# Substitutions in an antibody Fv modelled against an Ada metal-binding domain protein

The surface this antibody Fv covers is built from two helical stretches and the loops and short strand beside them, and it mixes nonpolar patches with charged side chains. It belongs to a bacterial Ada DNA repair metal-binding domain-containing protein. Every structure and binding outcome here comes from prediction, not measurement.

Target sequence: MWKLLDAQGEPSLSREPGRLGGHRRSKVYGRLDCPAALLALSKGGYRQHRVFFIDEPTAISAGFRPCGRCMVAEYRQWNSENRKQETECSSYHH

Starting design: VH: EVQLVQSGAEVKKPGASVKVSCKASGYTSTRYVIHWVRQAPGQGLEWIGGILPDFGLPFYRRKFQGRVTMTADTSTSTVYMELSSLRSEDTAVYYCARPRLLYRFAFHYWGQGTLVTVSS VL: DVQVTQSPSSLSASVGDRVTITCRSSQSLLYGDGKNYLSWYLHKPGKAPQLLIYEGSNRASGVPDRFSGSGSGTDFTLTISSLQPEDFATYYCQQELQTRGTFGQGTKVEIK

Predicted complex (target, then binder):
């Protein structure tokens, strides 16, 4: 059994290993073999925040965004939409 | 203008089912999760679940697991919430909601609400 | 699960009063991107909830500047600097970290 996060971001047990990795503190998901993630794992400290998802829709539903380094196309779509919404929905007042 | 328009009020008997629709307009992305939140009389806001329309992936609060079904029809930009085995405690106003940003949970856009009354 | 708790449960106030509502989270809502994942809503009977504040302190579009959010980490405050007649409502905080929209129990602001 494998410990994954479900679509609500809750721990759950799975008969299948996760297909994507994530970082709980930054709320970023990406490939298991992401060079940036593997480098961070080799340095330590990152491992305590490492999480896993069965698939991309699950990571999305849990509120994680795609990694800008290993999931470039997904990141660009996410970033483009959110920049548009930030402009339309934000207040300029402080 | 983003709008979420819900189906009209329903009156049901205990043990029946209800299916509420939520039609979205004013945006094109199917990657916004549509959430469902209810408020029973005298109670606070209660999250029920959500659906990611692009993948047809629903997820539910454990309390509702087994009684709720959420579906999406991306061709009509409509999501549905069906609640079965209705009890008097399910009497509430049911809202659909969309986050401000993709993959986030601040609900900026809300449907007008659908009153579901369960009475014997 | 991340729990949020509001205080007070209700209060009575007059038009023009300064009103303060607090929300406490069971775990820090300040994340690595420097944002606090806490929102505030206004809800009146017969109307949909309205997002007032997102990310701890940012006013949503169309929200009057008498509404302000403050705090960081686990402790957050909604302030209404001068209460108006349309502000008598129930207010909810909500953590934005998890898909489940965990709402506080609500604070009812009533006319005195």
């Amino acid at each position: 059994m494998w410990k994954l996060l479900d679509a609500q971001g809750e721990p759950s047990l799975s008969r299948e290993p996760g297909r994507l990795g994530g970082h709980r503190r930054s709320k970023v998901y990406g490939r298991l073999d992401c060079p940036a993630a593997l480098l961070a794992l080799s340095k330590g400290g990152y491992r305590q925040h490492r999480v896993f998802f069965i698939d991309e829709p699950t990571a999305i539903s849990a509120g994680f965004r795609p990694c800008g380094r290993c999931m470039v196309a997904e990141y660009r779509q996410w970033n483009s939409e959110n920049r548009k919404q930030e402009t339309e929905c934000s207040s300029y007042h402080h | 203008e983003v709008q979420l328009v819900q189906s009209g009020a329903e009156v049901k008997k205990p043990g029946a089912s209800v299916k509420v629709s939520c039609k979205a307009s004013g945006y094109t992305s199917t990657r916004y999760v549509i959430h469902w939140v209810r408020q029973a009389p005298g109670q606070g806001l209660e999250w029920i679940g959500g659906i990611l329309p692009d993948f047809g992936l629903p997820f539910y609060r454990r309390k509702f697991q087994g009684r709720v079904t959420m579906t999406a029809d991306t061709s009509t930009s409509t999501v549905y919430m069906e609640l079965s085995s209705l009890r008097s405690e399910d009497t509430a106003v049911y809202y659909c909601a969309r986050p401000r940003l993709l993959y986030r949970f601040a609900f900026h856009y809300w449907g007008q609400g659908t009153l579901v009354t369960v009475s014997s | 699960d991340v729990q949020v708790t509001q205080s007070p449960s209700s209060l009575s106030a007059s038009v023009g009063d300064r009103v303060t509502i607090t929300c406490r989270s069971s775990q820090s809502l300040l994340y690595g991107d420097g944002k606090n994942y806490l929102s505030w809503y206004l809800h009146k009977p017969g109307k949909a909830p309205q997002l007032l504040i997102y990310e701890g302190s940012n006013r949503a579009s169309g929200v009057p500047d008498r509404f302000s959010g403050s705090g960081s980490g686990t402790d957050f405050t909604l302030t209404i600097s001068s209460l108006q007649p349309e502000d008598f409502a129930t207010y909810y905080c909500q953590q934005e970290l998890q898909t489940r929209g965990t709402f506080g129990q609500g604070t009812k602001v009533e006319i005195k």

The prefixes H: and L: mark the binder's heavy and light chains, and unprefixed residues belong to the target. Numbering runs sequentially along each chain, not by an antibody scheme. Each variant is made from the working design, the best one so far.

1. L:T99S removes a methyl group in CDR-L3, where L:Thr99 hydrogen-bonds to the backbones of Ala7 and Ser61 and rests against Gln8. Predicted affinity improves, and the substitution is kept. Serine retains only the Ala7 bond, so the contacts do not explain the gain; an unbranched side chain may simply fit more easily.

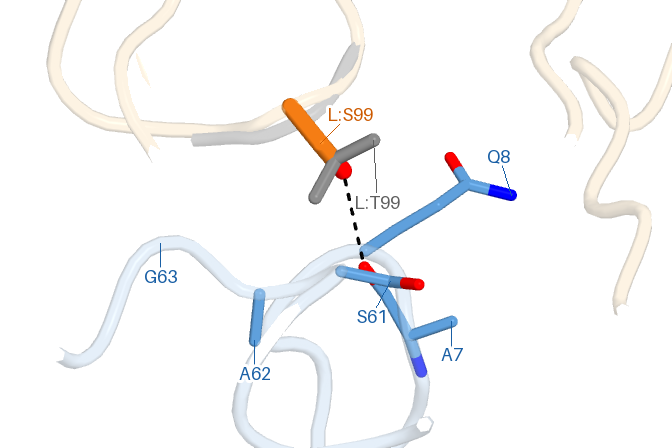
L:T99S, with the old side chain gray, the new one orange, and target residues including Ala7, Gln8 and Ser61 blue. Here and below, any dashes link polar atoms that lie close in one sampled model; the description keeps to bonds found in a majority of the models.

2. L:R100L replaces the neighbouring arginine, which pairs with Glu10 in the starting model but only grazes Gln8 and Glu10 in the current one. With leucine in place, the target is predicted to be engaged far worse than by the working design, so arginine stays. No reliable pose emerges, but losing a positive charge near Glu10 is a plausible cause.

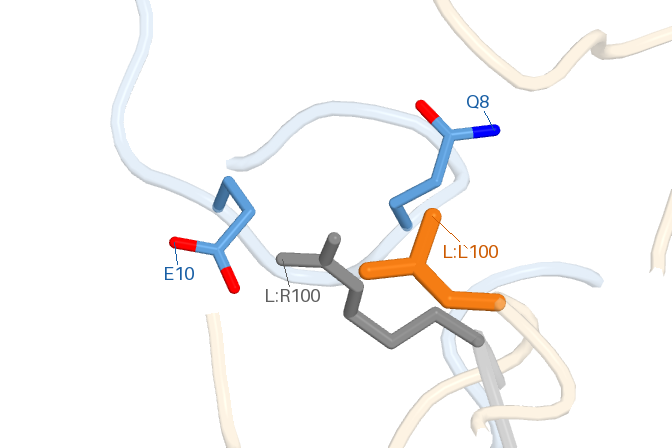
L:R100L beside target Gln8 and Glu10.

3. H:Y109F removes the hydroxyl from a CDR-H3 tyrosine that brushes Gln85 and Cys89. Once it is made, the modelled interaction is about the same, and the substitution is not adopted. Phenylalanine lies against Cys89, and the hydroxyl appears to contribute little.

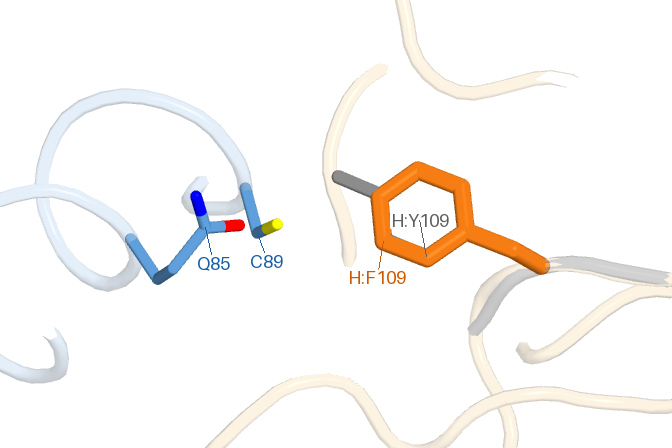
H:Y109F beside target Gln85 and Cys89.

4. L:G32D adds an acidic side chain in CDR-L1, where L:Gly32 shares a backbone-to-backbone hydrogen bond with Arg25. Relative to the working design, it raises predicted affinity and is carried forward. Aspartate keeps that bond, contacts Arg25 and Ser26, and forms a salt bridge with Arg25. The gain probably comes from pairing opposite charges where the backbones already meet.

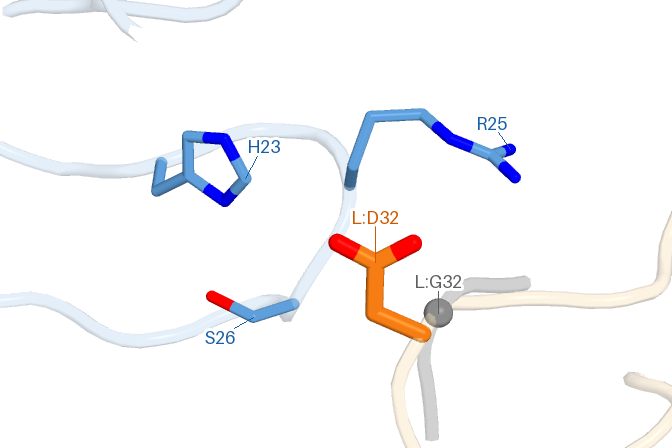
L:G32D with target His23, Arg25 and Ser26.

5. L:D32Y exchanges that aspartate, with its hold on Arg25 and Ser26, for a large neutral ring. The computed outcome is a heavy loss, and aspartate remains. The model cannot place this variant with confidence. Since glycine supports a pose without any salt bridge, tyrosine's bulk may add to the cost of the missing charge.

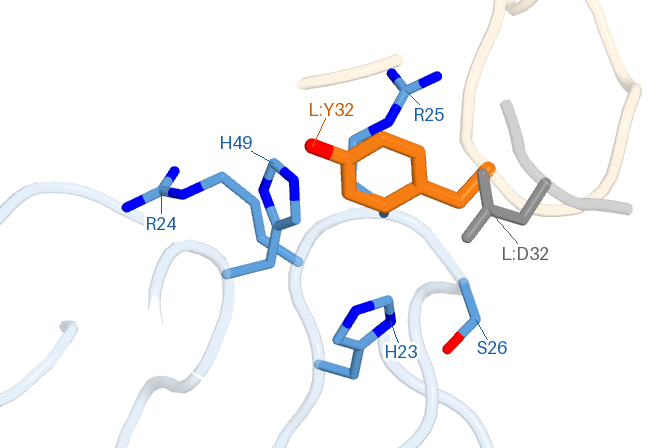
L:D32Y laid onto the earlier design's pose, with target residues including Arg24, Arg25 and Ser26.

6. H:Y103M puts a flexible chain in place of a CDR-H3 ring nestled among Ile60, Gly63, Phe64, Arg65, Pro66 and Trp78. Predicted affinity is severely compromised, so tyrosine is retained. Methionine finds no lasting contact, and neighbouring H:Leu102 loses its backbone hydrogen bond to Trp78. The broad ring likely both covers this patch and steadies the loop.

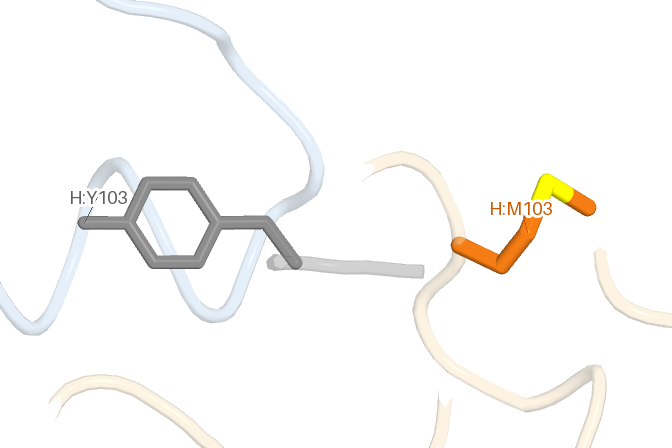
H:Y103M, with the old binder laid onto the new pose.

7. H:L102W enlarges a CDR-H3 leucine that sits against Trp78 and Glu81 while its backbone hydrogen-bonds to Trp78 and Asn82. With tryptophan in place, predicted engagement is far worse, and the variant is set aside. There is no trustworthy pose to inspect. The indole may be too large to let the backbone approach this helix.

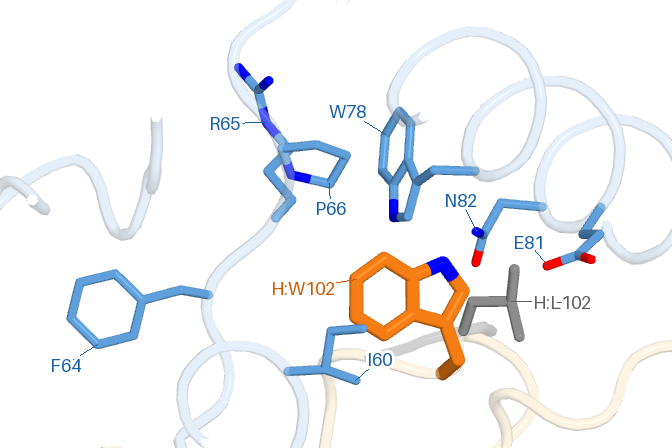
L:L102W's heavy-chain site is shown with target Trp78, Glu81 and Asn82.

8. H:R31Y replaces the CDR-H1 arginine that forms a salt bridge with Glu56. Once it is made, the modelled interaction is badly undermined, and arginine stays. The variant's placement is uncertain, but tyrosine cannot supply the charge that Glu56 seems to favor.

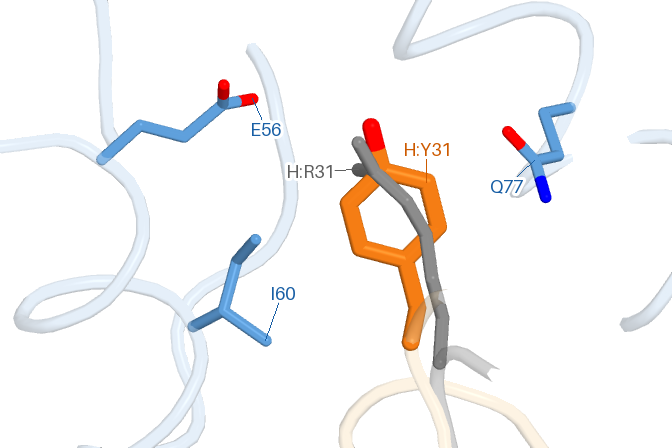
H:R31Y with target Glu56, Ile60 and Gln77.

9. L:R100T shortens the CDR-L3 arginine, which in the present working design is salt-bridged to Glu10. Against that baseline it lowers predicted affinity and is dropped. Threonine touches Gln8, and H:Arg104 gains a hydrogen bond to the Gly63 backbone. Apparently these do not repay the lost charge pair.

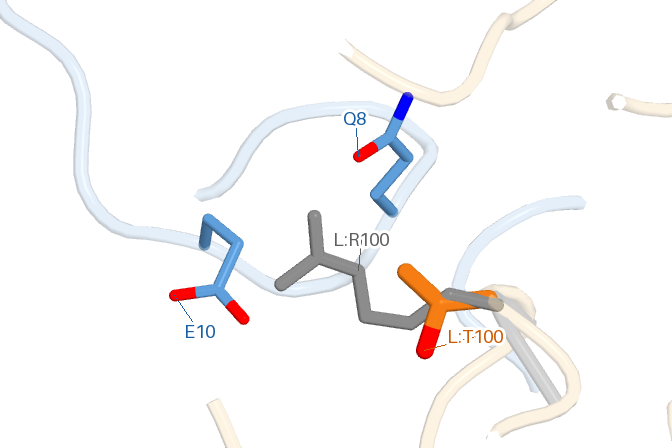
L:R100T beside target Gln8 and Glu10.

10. H:F105N puts a small amide where a CDR-H3 phenylalanine covers Ala62 and Gly63. The predicted binding outcome is a large loss, leaving the working design unchanged. No dependable pose results. Alanine and glycine leave the target backbone exposed, a surface that a flat ring probably covers better than a polar group can.

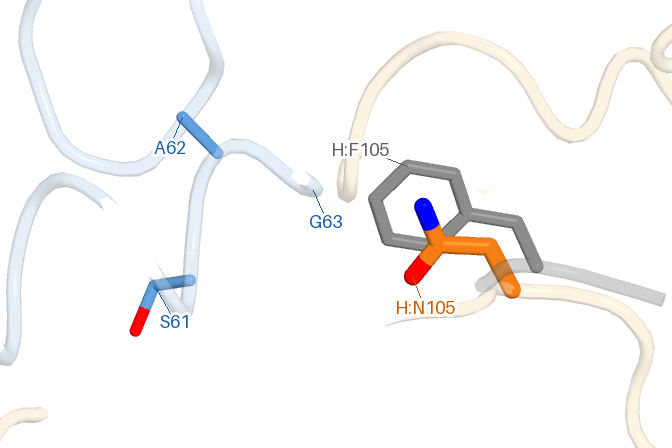
H:F105N with target Ser61, Ala62 and Gly63.

11. L:S61Q lengthens a CDR-L2 serine that touches Cys89 and shares a backbone hydrogen bond with it. Predicted affinity is essentially unaltered, and serine is kept. Glutamine still touches Cys89 but lacks the bond, suggesting that the bond counts for little.

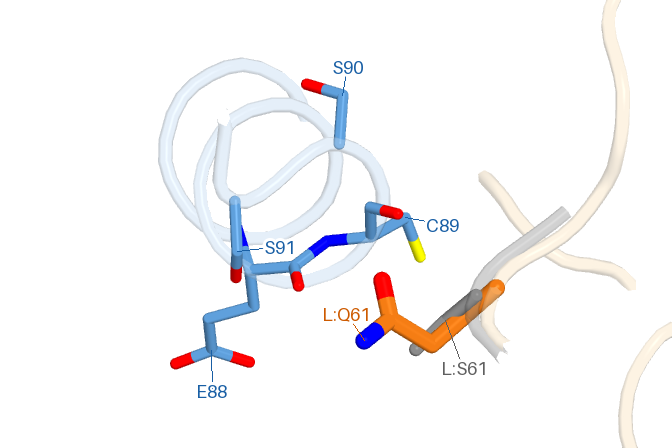
L:S61Q with target Glu88, Cys89, Ser90 and Ser91.

12. L:R59Q neutralizes a CDR-L2 arginine whose backbone hydrogen-bonds to Ser91. With glutamine in place, the target is expected to be engaged about as well as by the working design, which stands. Glutamine makes no persistent contact, so this link to the target's tail seems dispensable.

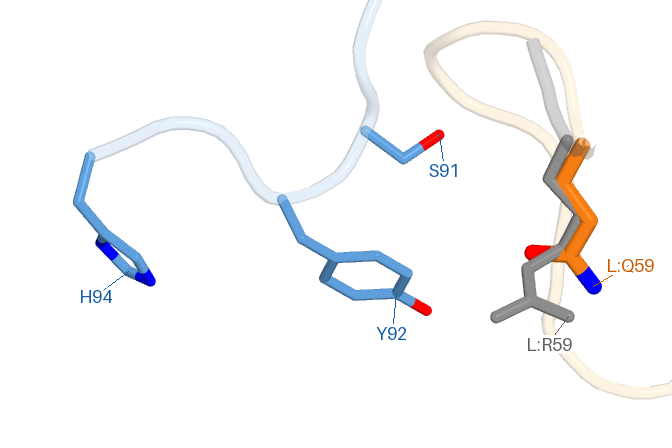
L:R59Q with target Ser91, Tyr92 and His94.

13. H:L57F introduces a ring in CDR-H2, where H:Leu57 leans on the target's Pro57. Once it is made, the predicted interaction is strengthened, and this variant becomes the working design. Phenylalanine reaches Ala7, Thr58 and Ser61 as well as Pro57, while H:Phe55 gains contact with Ile60. Broader coverage of this helix is the likely benefit.

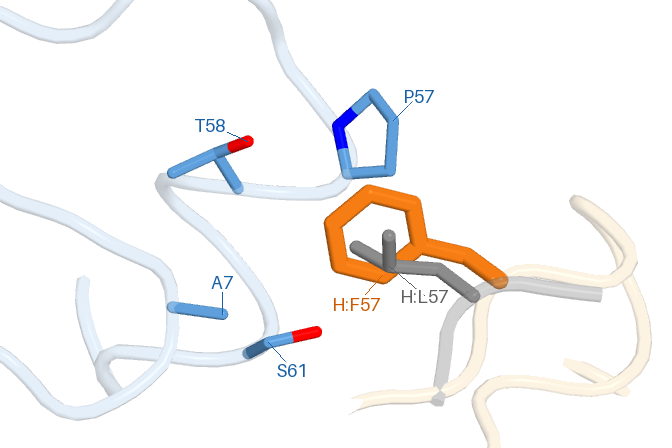
H:L57F with target Ala7, Pro57, Thr58 and Ser61.

14. H:F105Q replaces the ring over Ala62 and Gly63 with a longer amide than asparagine. It sharply lowers computed affinity and is not retained. Glutamine holds no stable contact, and although H:Leu102 picks up Gln77, H:Trp47 loses Gln8 and H:Arg98 loses its hydrogen bond to Gln85. Both amides fare poorly, which points to a need for nonpolar surface here.

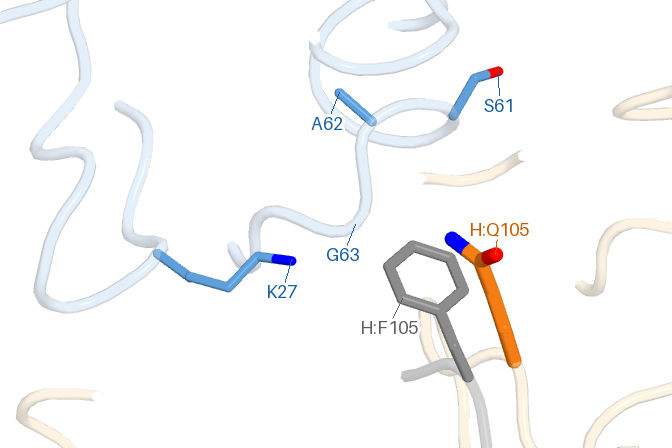
H:F105Q with target Lys27, Ser61, Ala62 and Gly63.

15. L:Y54F takes the hydroxyl off a framework tyrosine that has no consistent contact with the target. The predicted outcome is a wash, and tyrosine stays. Phenylalanine is equally uninvolved, which probably explains the indifference.

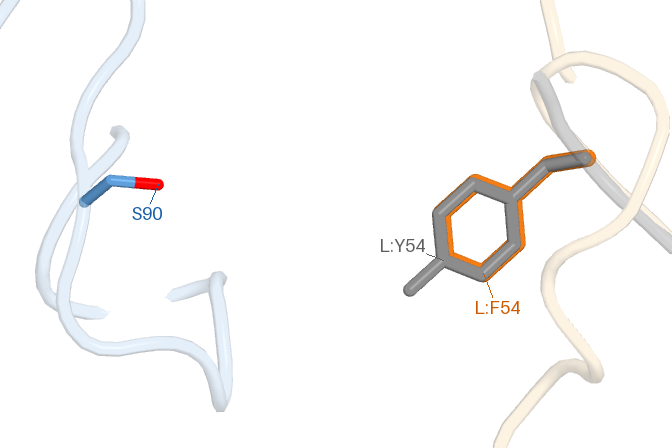
L:Y54F with target Ser90.

16. L:R100H puts histidine in place of the arginine paired with Glu10. Predicted affinity is greatly compromised, so arginine remains. The model settles on no convincing pose. Histidine is shorter and mostly uncharged at neutral pH, so, like leucine and threonine, it presumably cannot stand in as Glu10's partner.

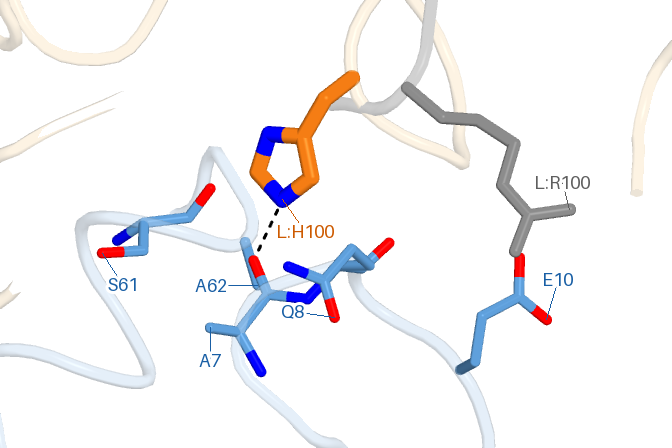
L:R100H with target residues including Ala7, Gln8 and Glu10.

The best design overall is variant 13, which carries L:T99S, L:G32D and H:L57F. It is predicted to bind far better than the start, and its interface is modelled with confidence.

Final design: VH: EVQLVQSGAEVKKPGASVKVSCKASGYTSTRYVIHWVRQAPGQGLEWIGGILPDFGFPFYRRKFQGRVTMTADTSTSTVYMELSSLRSEDTAVYYCARPRLLYRFAFHYWGQGTLVTVSS VL: DVQVTQSPSSLSASVGDRVTITCRSSQSLLYDDGKNYLSWYLHKPGKAPQLLIYEGSNRASGVPDRFSGSGSGTDFTLTISSLQPEDFATYYCQQELQSRGTFGQGTKVEIK

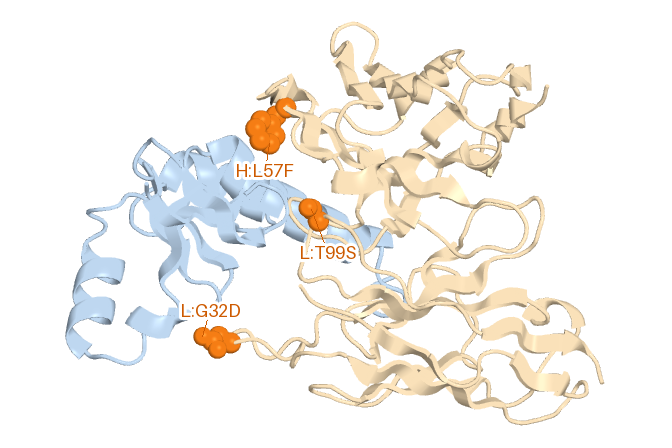
The final complex, with the target pale blue, the binder pale orange, and the side chains from L:T99S, L:G32D and H:L57F as orange spheres.

For this target, the predictions favor a closely fitted, largely nonpolar core from the heavy chain. That means aromatic rings at H:Tyr103, between Ile60 and Trp78, at H:Phe105, over Ala62 and Gly63, and at H:Phe57, along the Pro57 helix, with the moderately sized H:Leu102 against Trp78. Around this core they favor complementary charges: H:Arg31 for Glu56, L:Arg100 for Glu10 and L:Asp32 for Arg25. Beside Ala7, the small L:Ser99 is preferred to threonine.

The substitutions tried at H:Tyr109, L:Tyr54, L:Arg59 and L:Ser61 make little predicted difference. What the predictions discourage is removing the paired charges, trading the core CDR-H3 rings for flexible or polar chains, and putting bulky rings in place of H:Leu102 or L:Asp32.